Side-chain substitutions in a minibinder against a cupin domain

The surface covered by the binder consisted of several loops and one helix of a cupin type-2 domain-containing protein from the Nitrospinae/Tectomicrobia group. All structures and binding outcomes described here were computed, not measured.

Target sequence: MPIHKIFEMDKHKEDVSPEAEIQRVKGDLMKAGIVVYKKDKGAPPHCHPNDEQFNLILEGRRVMILDDVVVVAGPGDLIHIPRGSVHGGGASLDEQSVFFAVKSPAGSGVMGEDYQAVDNAEELVRKVEEKVAEIRAADANGG

Starting binder sequence: HPTIYERLQEQLVEDYEREYAALWEQLERARAEGGGEEEARRIRAELVRSFARFLKEMKAVNQAERAERERQ

Computed backbone of the complex, before any changes:
């Protein structure tokens, strides 16, 4: 019970994230787990009125939105998503990205309750796509 | 046995997942064919709109379920 071999757990998805592979444990106050997105995959831009997250990148690079800014995060980077902050729109730059996510409170992020789409989501997705293309072009030119 | 609200919630998820899979497949084809950047952009916009619609519909069902419980 107190020790979870999290990488050996069955993988599942949340109702809103058919593209994510998730291995997660829910405690009393928080939930924590591993999230994997394959190349180019990521959740659409959204926010959680009640959910706060910390994401530690373990493998690969992600390009994503945090509020109005496009950020790039790689292994060892810790991403803090405050309650209500717009995030997502992201893409794995590499074959996959793997991150450890801690979310609180444990009951947050419920489908239809604590997920909100954002009005400028199309603009945010375009910003991410432009950044991804820029990075991939630079990688191809310089190796 | 599922309630009427649970059935509606399940149907919304199934519809969203089906739409997502179809749009993503189209997106992958557009990206693979080269010169399909405008089509890819259109499909990404549809994915965003599909997600927003799914969230609104699910919220409506959840609100109806809550209101029903509060009457009891």
């Amino acid at each position: 019970m107190p020790i979870h071999k999290i990488f050996e757990m069955d993988k599942h998805k949340e109702d809103v994230s058919p593209e994510a592979e998730i291995q997660r444990v829910k405690g009393d106050l928080m939930k924590a787990g591993i999230v994997v997105y394959k190349k180019d995959k990521g959740a659409p831009p959204h926010c959680h009125p009640n959910d706060e997250q910390f994401n530690l990148i373990l493998e690969g690079r992600r390009v994503m939105i945090l509020d109005d800014v496009v950020v790039v995060a790689g292994p060892g980077d810790l991403i803090h998503i405050p309650r209500g902050s717009v995030h997502g729109g992201g893409a794995s730059l590499d074959e996959q990205s793997v991150f450890f996510a801690v979310k609180s409170p444990a009951g947050s992020g419920v489908m239809g309750e604590d997920y909100q789409a954002v009005d400028n989501a199309e603009e945010l997705v375009r910003k991410v796509e432009e950044k991804v293309a820029e990075i991939r072009a630079a990688d191809a030119n310089g190796g | 046995h599922p309630t009427i609200y649970e059935r509606l919630q399940e149907q919304l998820v199934e519809d969203y997942e089906r739409e997502y899979a179809a749009l993503w497949e189209q997106l992958e084809r557009a990206r693979a064919e080269g010169g399909g950047e405008e089509e890819a952009r259109r499909i990404r916009a549809e994915l965003v709109r599909s997600f927003a619609r799914f969230l609104k519909e699910m919220k409506a069902v959840n609100q109806a379920e809550r209101a029903e419980r509060e009457r009891q």

The 72-residue binder met this surface with two helices. Each trial altered the best design so far, the incumbent, and its substitutions were carried forward only if they improved on it.

Trial 1 made A52->L and N62->A in the second helix, where A52 grazed target A117 and N62 hydrogen-bonded to the backbone of target M111. Assuming the binder acquired both, the complex was predicted to be less stable. L52 rested against A117, but alanine could not supply the hydrogen bond, whose loss may have outweighed the added packing.

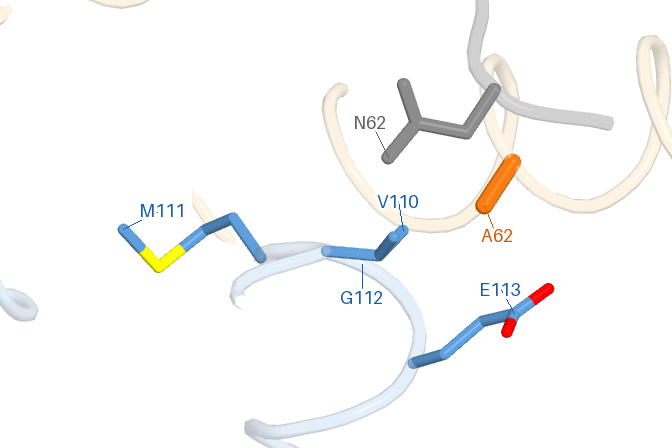
N62->A beside target V110, M111, G112 and E113, with the old side chain gray, the new one orange and target residues blue. Only one of the repeated predictions is pictured each time, with dashes for its possible hydrogen bonds; a bond that most other predictions lack is treated as absent in the text.

Trial 2 combined Y16->Q and R44->L. First-helix Y16 lay against target V16 and P18, while second-helix R44 touched target V125 and formed a salt bridge with E129. One would have expected this variant to bind far more weakly than the incumbent. No reliable bound arrangement emerged, so the lost ring and the lost charge both remained suspects.

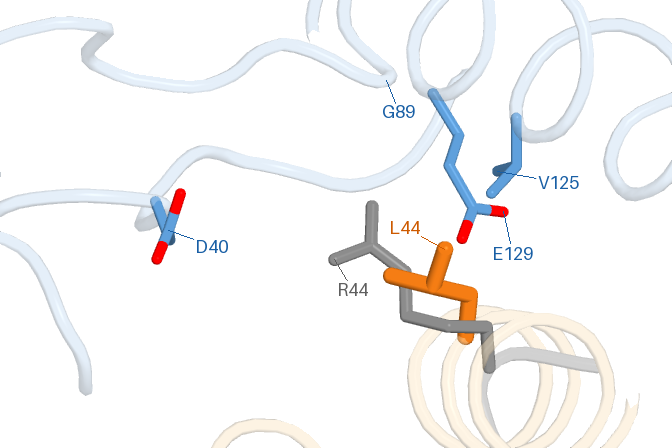
R44->L with target D40, G89, V125 and E129.

Trial 3 introduced W24->F and E28->D in the first helix, where W24 touched target D40 and K41, and E28 brushed K41. Against the target, the pair left predicted binding essentially unchanged. F24 kept only K41 and D28 had no lasting partner, suggesting that this edge tolerated smaller side chains.

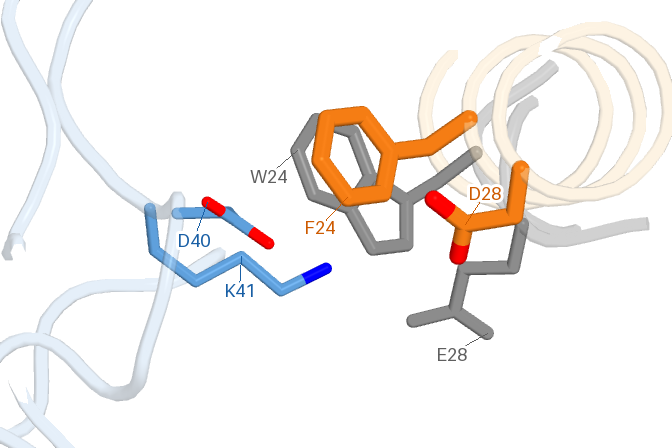
W24->F and E28->D with target D40 and K41.

Trial 4 made E17->M and R49->N. E17 had touched target P18 and paired with K13, while R49 paired with target E122. With both substitutions, the modelled complex was about as stable as before. M17 lay against K13 and P18, and N49 lost contact, so the two salt bridges seemed dispensable.

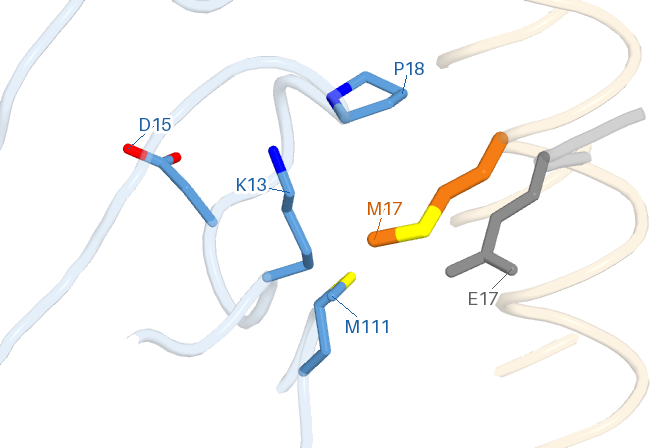
E17->M with target K13, D15, P18 and M111.

Trial 5 paired Q9->R, at a first-helix position without a regular partner, with Y16->F, at the ring beside target V16 and P18. This variant was expected to bind more tightly and became the incumbent. R9 reached target V110, and F16 kept P18 but not V16. Either the longer reach or removal of a hydroxyl near nonpolar residues might have helped.

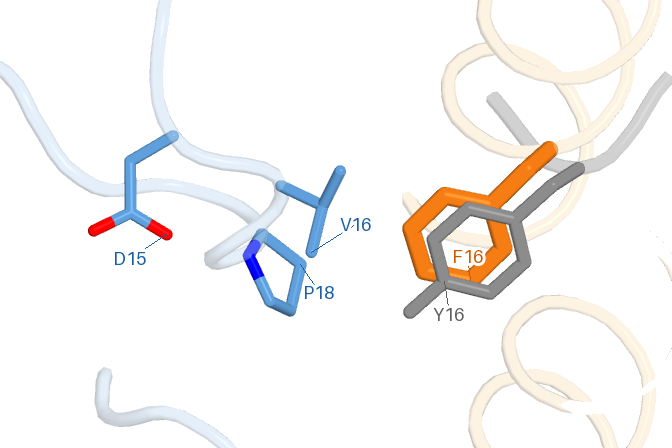
Y16->F with target D15, V16 and P18.

Trial 6 made V13->A and M58->L, one in each helix. Both old residues touched target M111, and M58 also met G112. The pair made for a better predicted binder and was retained. Both replacements still touched M111, and binder L55 regained target Q116, perhaps because more compact side chains let this loop sit closer.

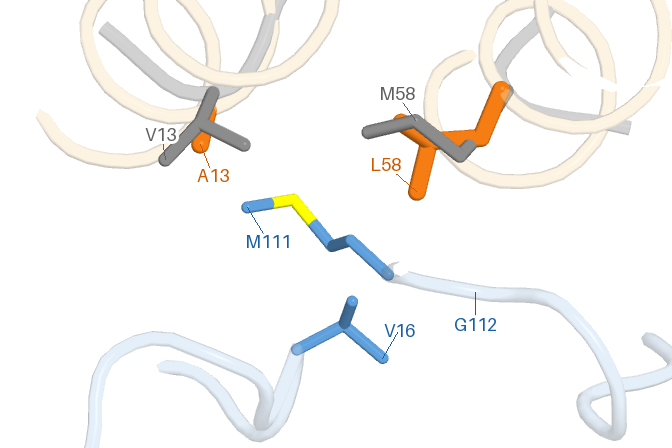
M58->L and V13->A with target V16, M111 and G112.

Trial 7 combined F16->I and A21->Y, where F16 rested on target P18 and A21 skimmed E19. With these substitutions, the complex was predicted to be less stable. Y21 hydrogen-bonded to target K13, but I16 lost contact, plausibly because a short, branched chain could not cover proline as a flat ring did.

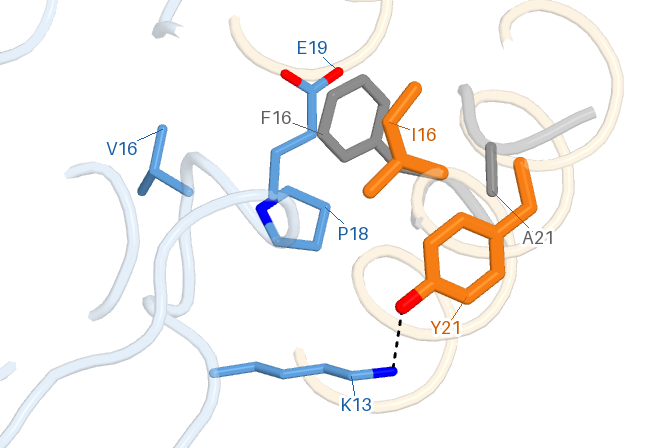
F16->I and A21->Y with target K13, V16, P18 and E19.

Trial 8 made Y20->Q and F54->L. Y20 touched target P18, E19 and P44, and F54 touched target V16. One would have expected about equally tight binding. Q20 kept only P18, while L54 still met V16, so neither position appeared to need a ring.

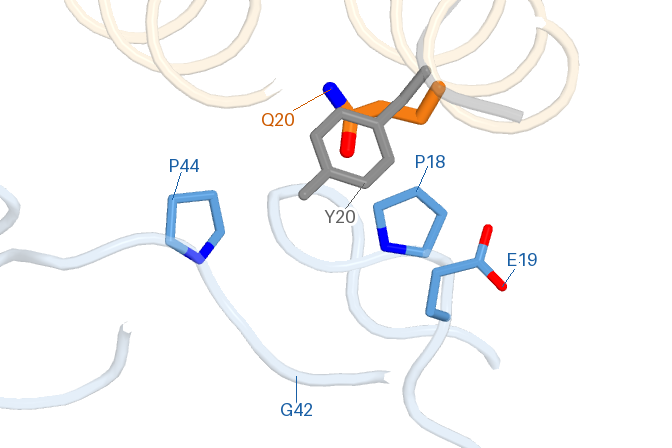
Y20->Q with target P18, E19, G42 and P44.

Trial 9 introduced R31->L, removing a first-helix salt bridge to target E129, and G34->E, in a binder loop with no regular target contact. The result was a better predicted binder, which became the incumbent. Neither new residue engaged the target, and although binder V48 regained target V125, the contacts did not clearly explain the gain.

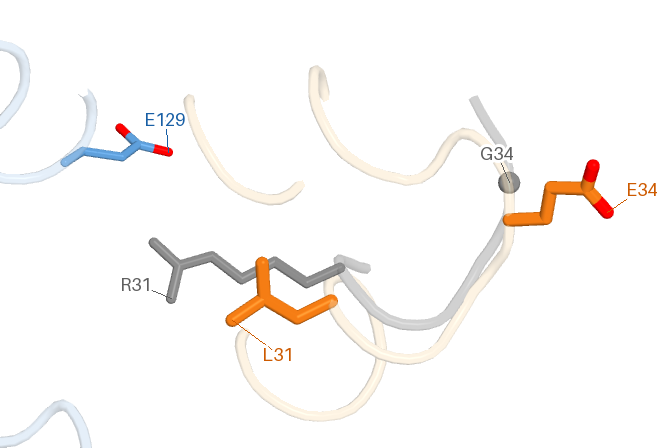
R31->L and G34->E with target E129.

Trial 10 made R44->K and K56->R in the second helix. R44 lay against target V125 and E129, whereas K56 had no consistent partner. With both in place, predicted stability stayed about the same. K44 formed a salt bridge with E129, probably standing in for arginine, and R56 remained unengaged.

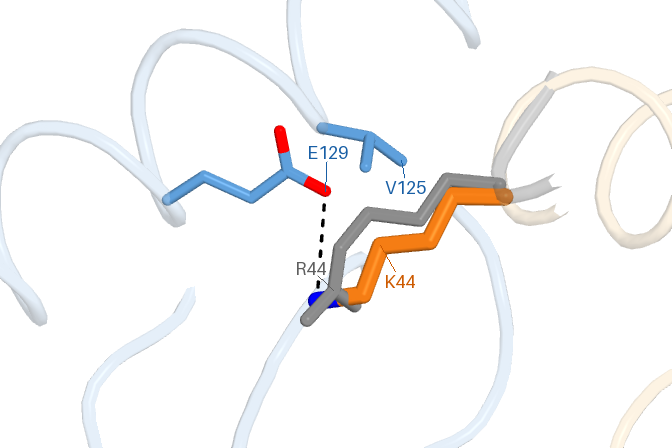
R44->K with target V125 and E129.

Trial 11 applied R7->L and R42->E to helical residues that did not regularly touch the target. The variant was expected to bind about as tightly as the incumbent. The replacements also stayed clear, which presumably made the change in charge immaterial.

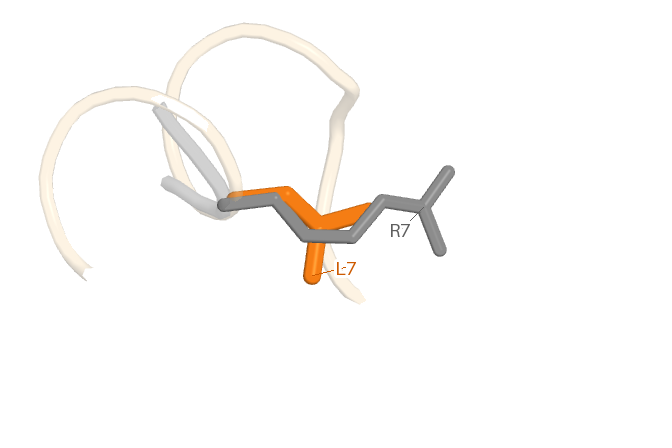
R7->L, with no target residue close enough to be drawn.

Trial 12 combined E17->H, Y20->N, A52->N and K56->R. E17 met target K13 and P18, Y20 met target P18 and P44, A52 grazed target A117, and K56 was unengaged. Together they made for a better predicted binder and were carried forward. H17 hydrogen-bonded to the backbone of target D15, N20 to target E19, and N52 to the backbone of target V118. R56, idle in trial 10, now touched target A117 and paired with D119. Satisfying these polar loop groups probably helped, though no substitution could be credited alone.

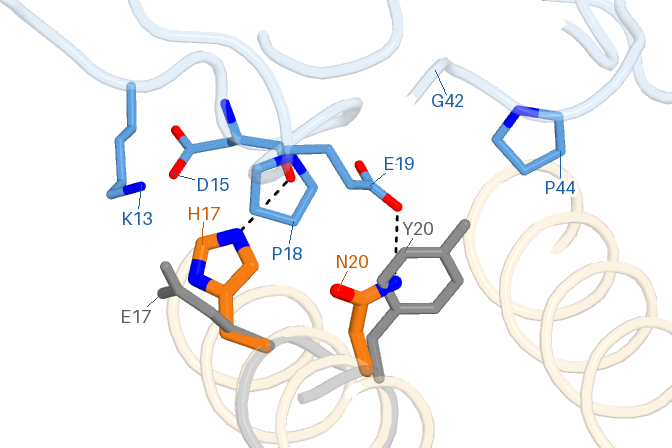
Y20->N and E17->H with target K13, D15, P18, E19, G42 and P44.

Trial 13 made A13->F, W24->Y, L47->R and F51->V. A13 touched target M111, W24 target E19 and K41, and F51 target P44 and H46, while L47 had no regular partner. With all four, the modelled complex was far less stable. F13 added target D15, Y24 hydrogen-bonded to E19, R47 only skirted the loops, and V51 exchanged H46 for target V16. Crowding near M111, the introduced charge or the missing ring at 51 could each have contributed.

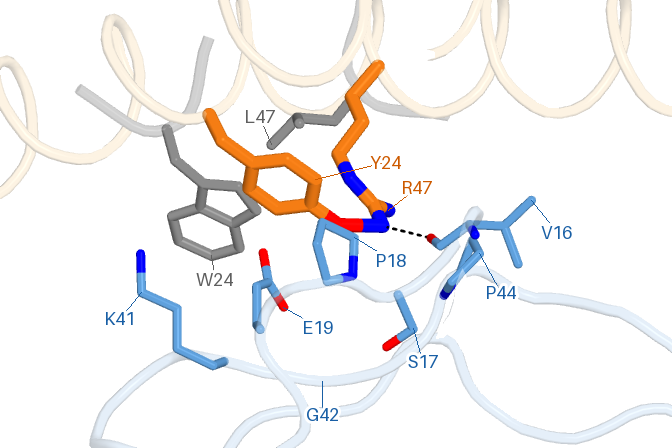
W24->Y and L47->R with target V16, S17, P18, E19, K41, G42 and P44.

Trial 14 paired H17->Y with R44->N. H17 bonded to the target D15 backbone and touched P18, while R44 met target V125 and E129. One would have expected binding to match the incumbent's. Y17 preserved the histidine's contacts and N44 hydrogen-bonded to E129, suggesting that a neutral donor could replace the charge.

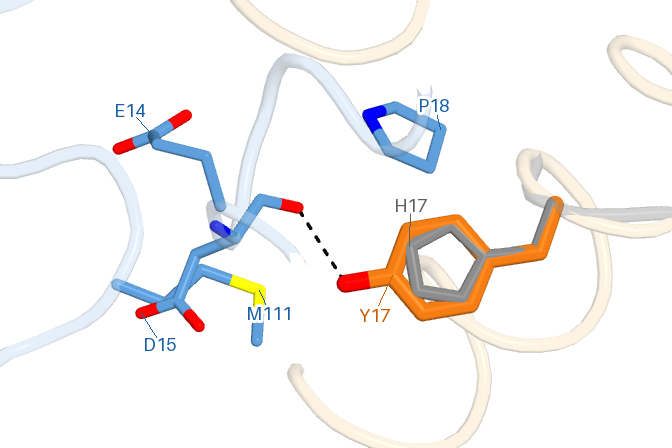
H17->Y with target E14, D15, P18 and M111.

Trial 15 made R41->K and L58->F. Second-helix R41 touched target R126 and paired with E129, and L58 lay against target M111 and G112. These made for a worse predicted binder. K41 of the binder scarcely reached E129. F58 kept both partners, but binder R9 and A13 lost M111, so the ring may have crowded that loop.

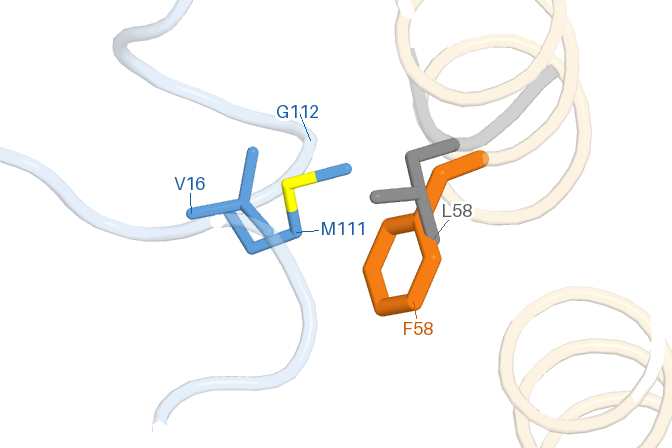
L58->F with target V16, M111 and G112.

Trial 16 combined N20->V, N52->Q, L55->S and R56->Y. N20 bonded to target E19, N52 to the target V118 backbone and R56 to target D119, while L55 covered target Y115 and A117. With this set, the complex was predicted to be less stable. Q52 kept its bond, but V20 offered only packing, S55 hardly reached the target and Y56 disengaged. These losses probably added up.

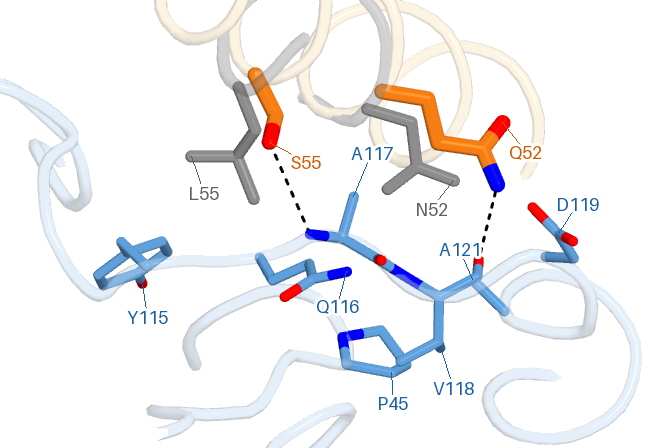
N52->Q and L55->S with target P45, Y115, Q116, A117, V118, D119 and A121.

Trial 17 made F54->N and N62->L, replacing a ring against target V16 and a hydrogen-bond donor to the target M111 backbone. The variant was expected to bind more weakly. N54 only brushed V16, L62 lay against target E113, and binder R9 and A13 lost M111. As in trial 1, the missing backbone bond was a plausible cause, although a polar residue beside valine was another.

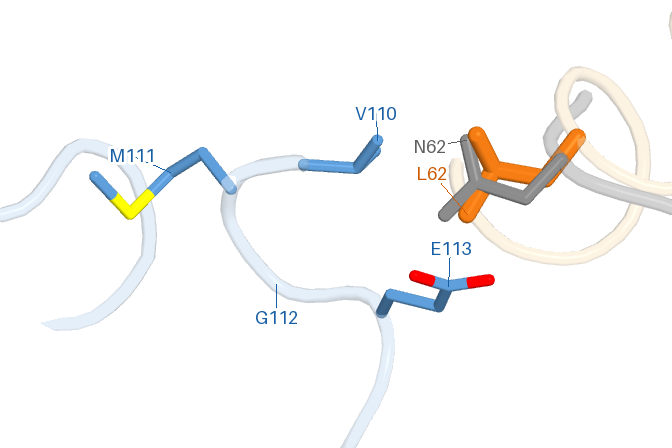
N62->L with target V110, M111, G112 and E113.

Trial 18 introduced F16->H, N20->Q, A45->L and L55->F. F16 touched target P18, N20 bonded to target E19, A45 touched target E122, and L55 met target Y115 and A117. The set made for a far worse predicted binder. H16 traded P18 for a bond to the target V16 backbone, Q20 traded E19 for P18, L45 kept E122, and F55 added target V16. Binder F51 lost target H46 and R49 lost its packing against E122, hinting that extra bulk had displaced the second helix.

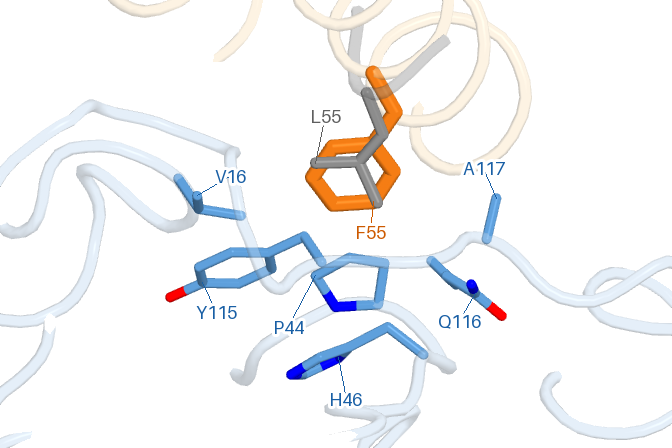
L55->F with target V16, P44, H46, Y115, Q116 and A117.

The best design overall was that of trial 12, which also carried the substitutions of trials 5, 6 and 9. It was predicted to bind far better than the starting design, with a confidently modelled interface.

Final binder sequence: HPTIYERLREQLAEDFHRENAALWEQLERALAEEGGEEEARRIRAELVRSFNRFLRELKAVNQAERAERERQ

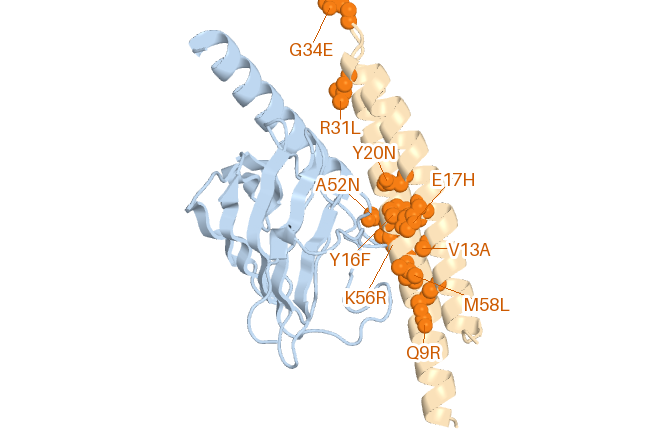
The final complex, with the target pale blue, the binder pale orange and side chains that differ from the start as orange spheres.

Because substitutions came in groups, the preferences of single positions remained inferences. The predictions favored a nonpolar core on the binder: phenylalanine at 16 against target P18 and at 51 against target P44 and H46, phenylalanine or leucine at 54 against target V16, leucine at 55 against target Y115 and A117, and compact A13 and L58 around target M111, with R9 reaching target V110. Around this core they favored hydrogen-bond donors at binder 17, 52 and 62 for the backbone of target D15, V118 and M111, and asparagine at 20 for target E19. Target D119 was served by binder R56, and target E129 by binder R41 and a charged or neutral donor at 44. The predictions weighed against designs with polar or aliphatic replacements at binder 16, a smaller residue at 51, added bulk at 13, 45, 55 or 58, small polar residues at 54 or 55, or nonpolar side chains at 44 or 62.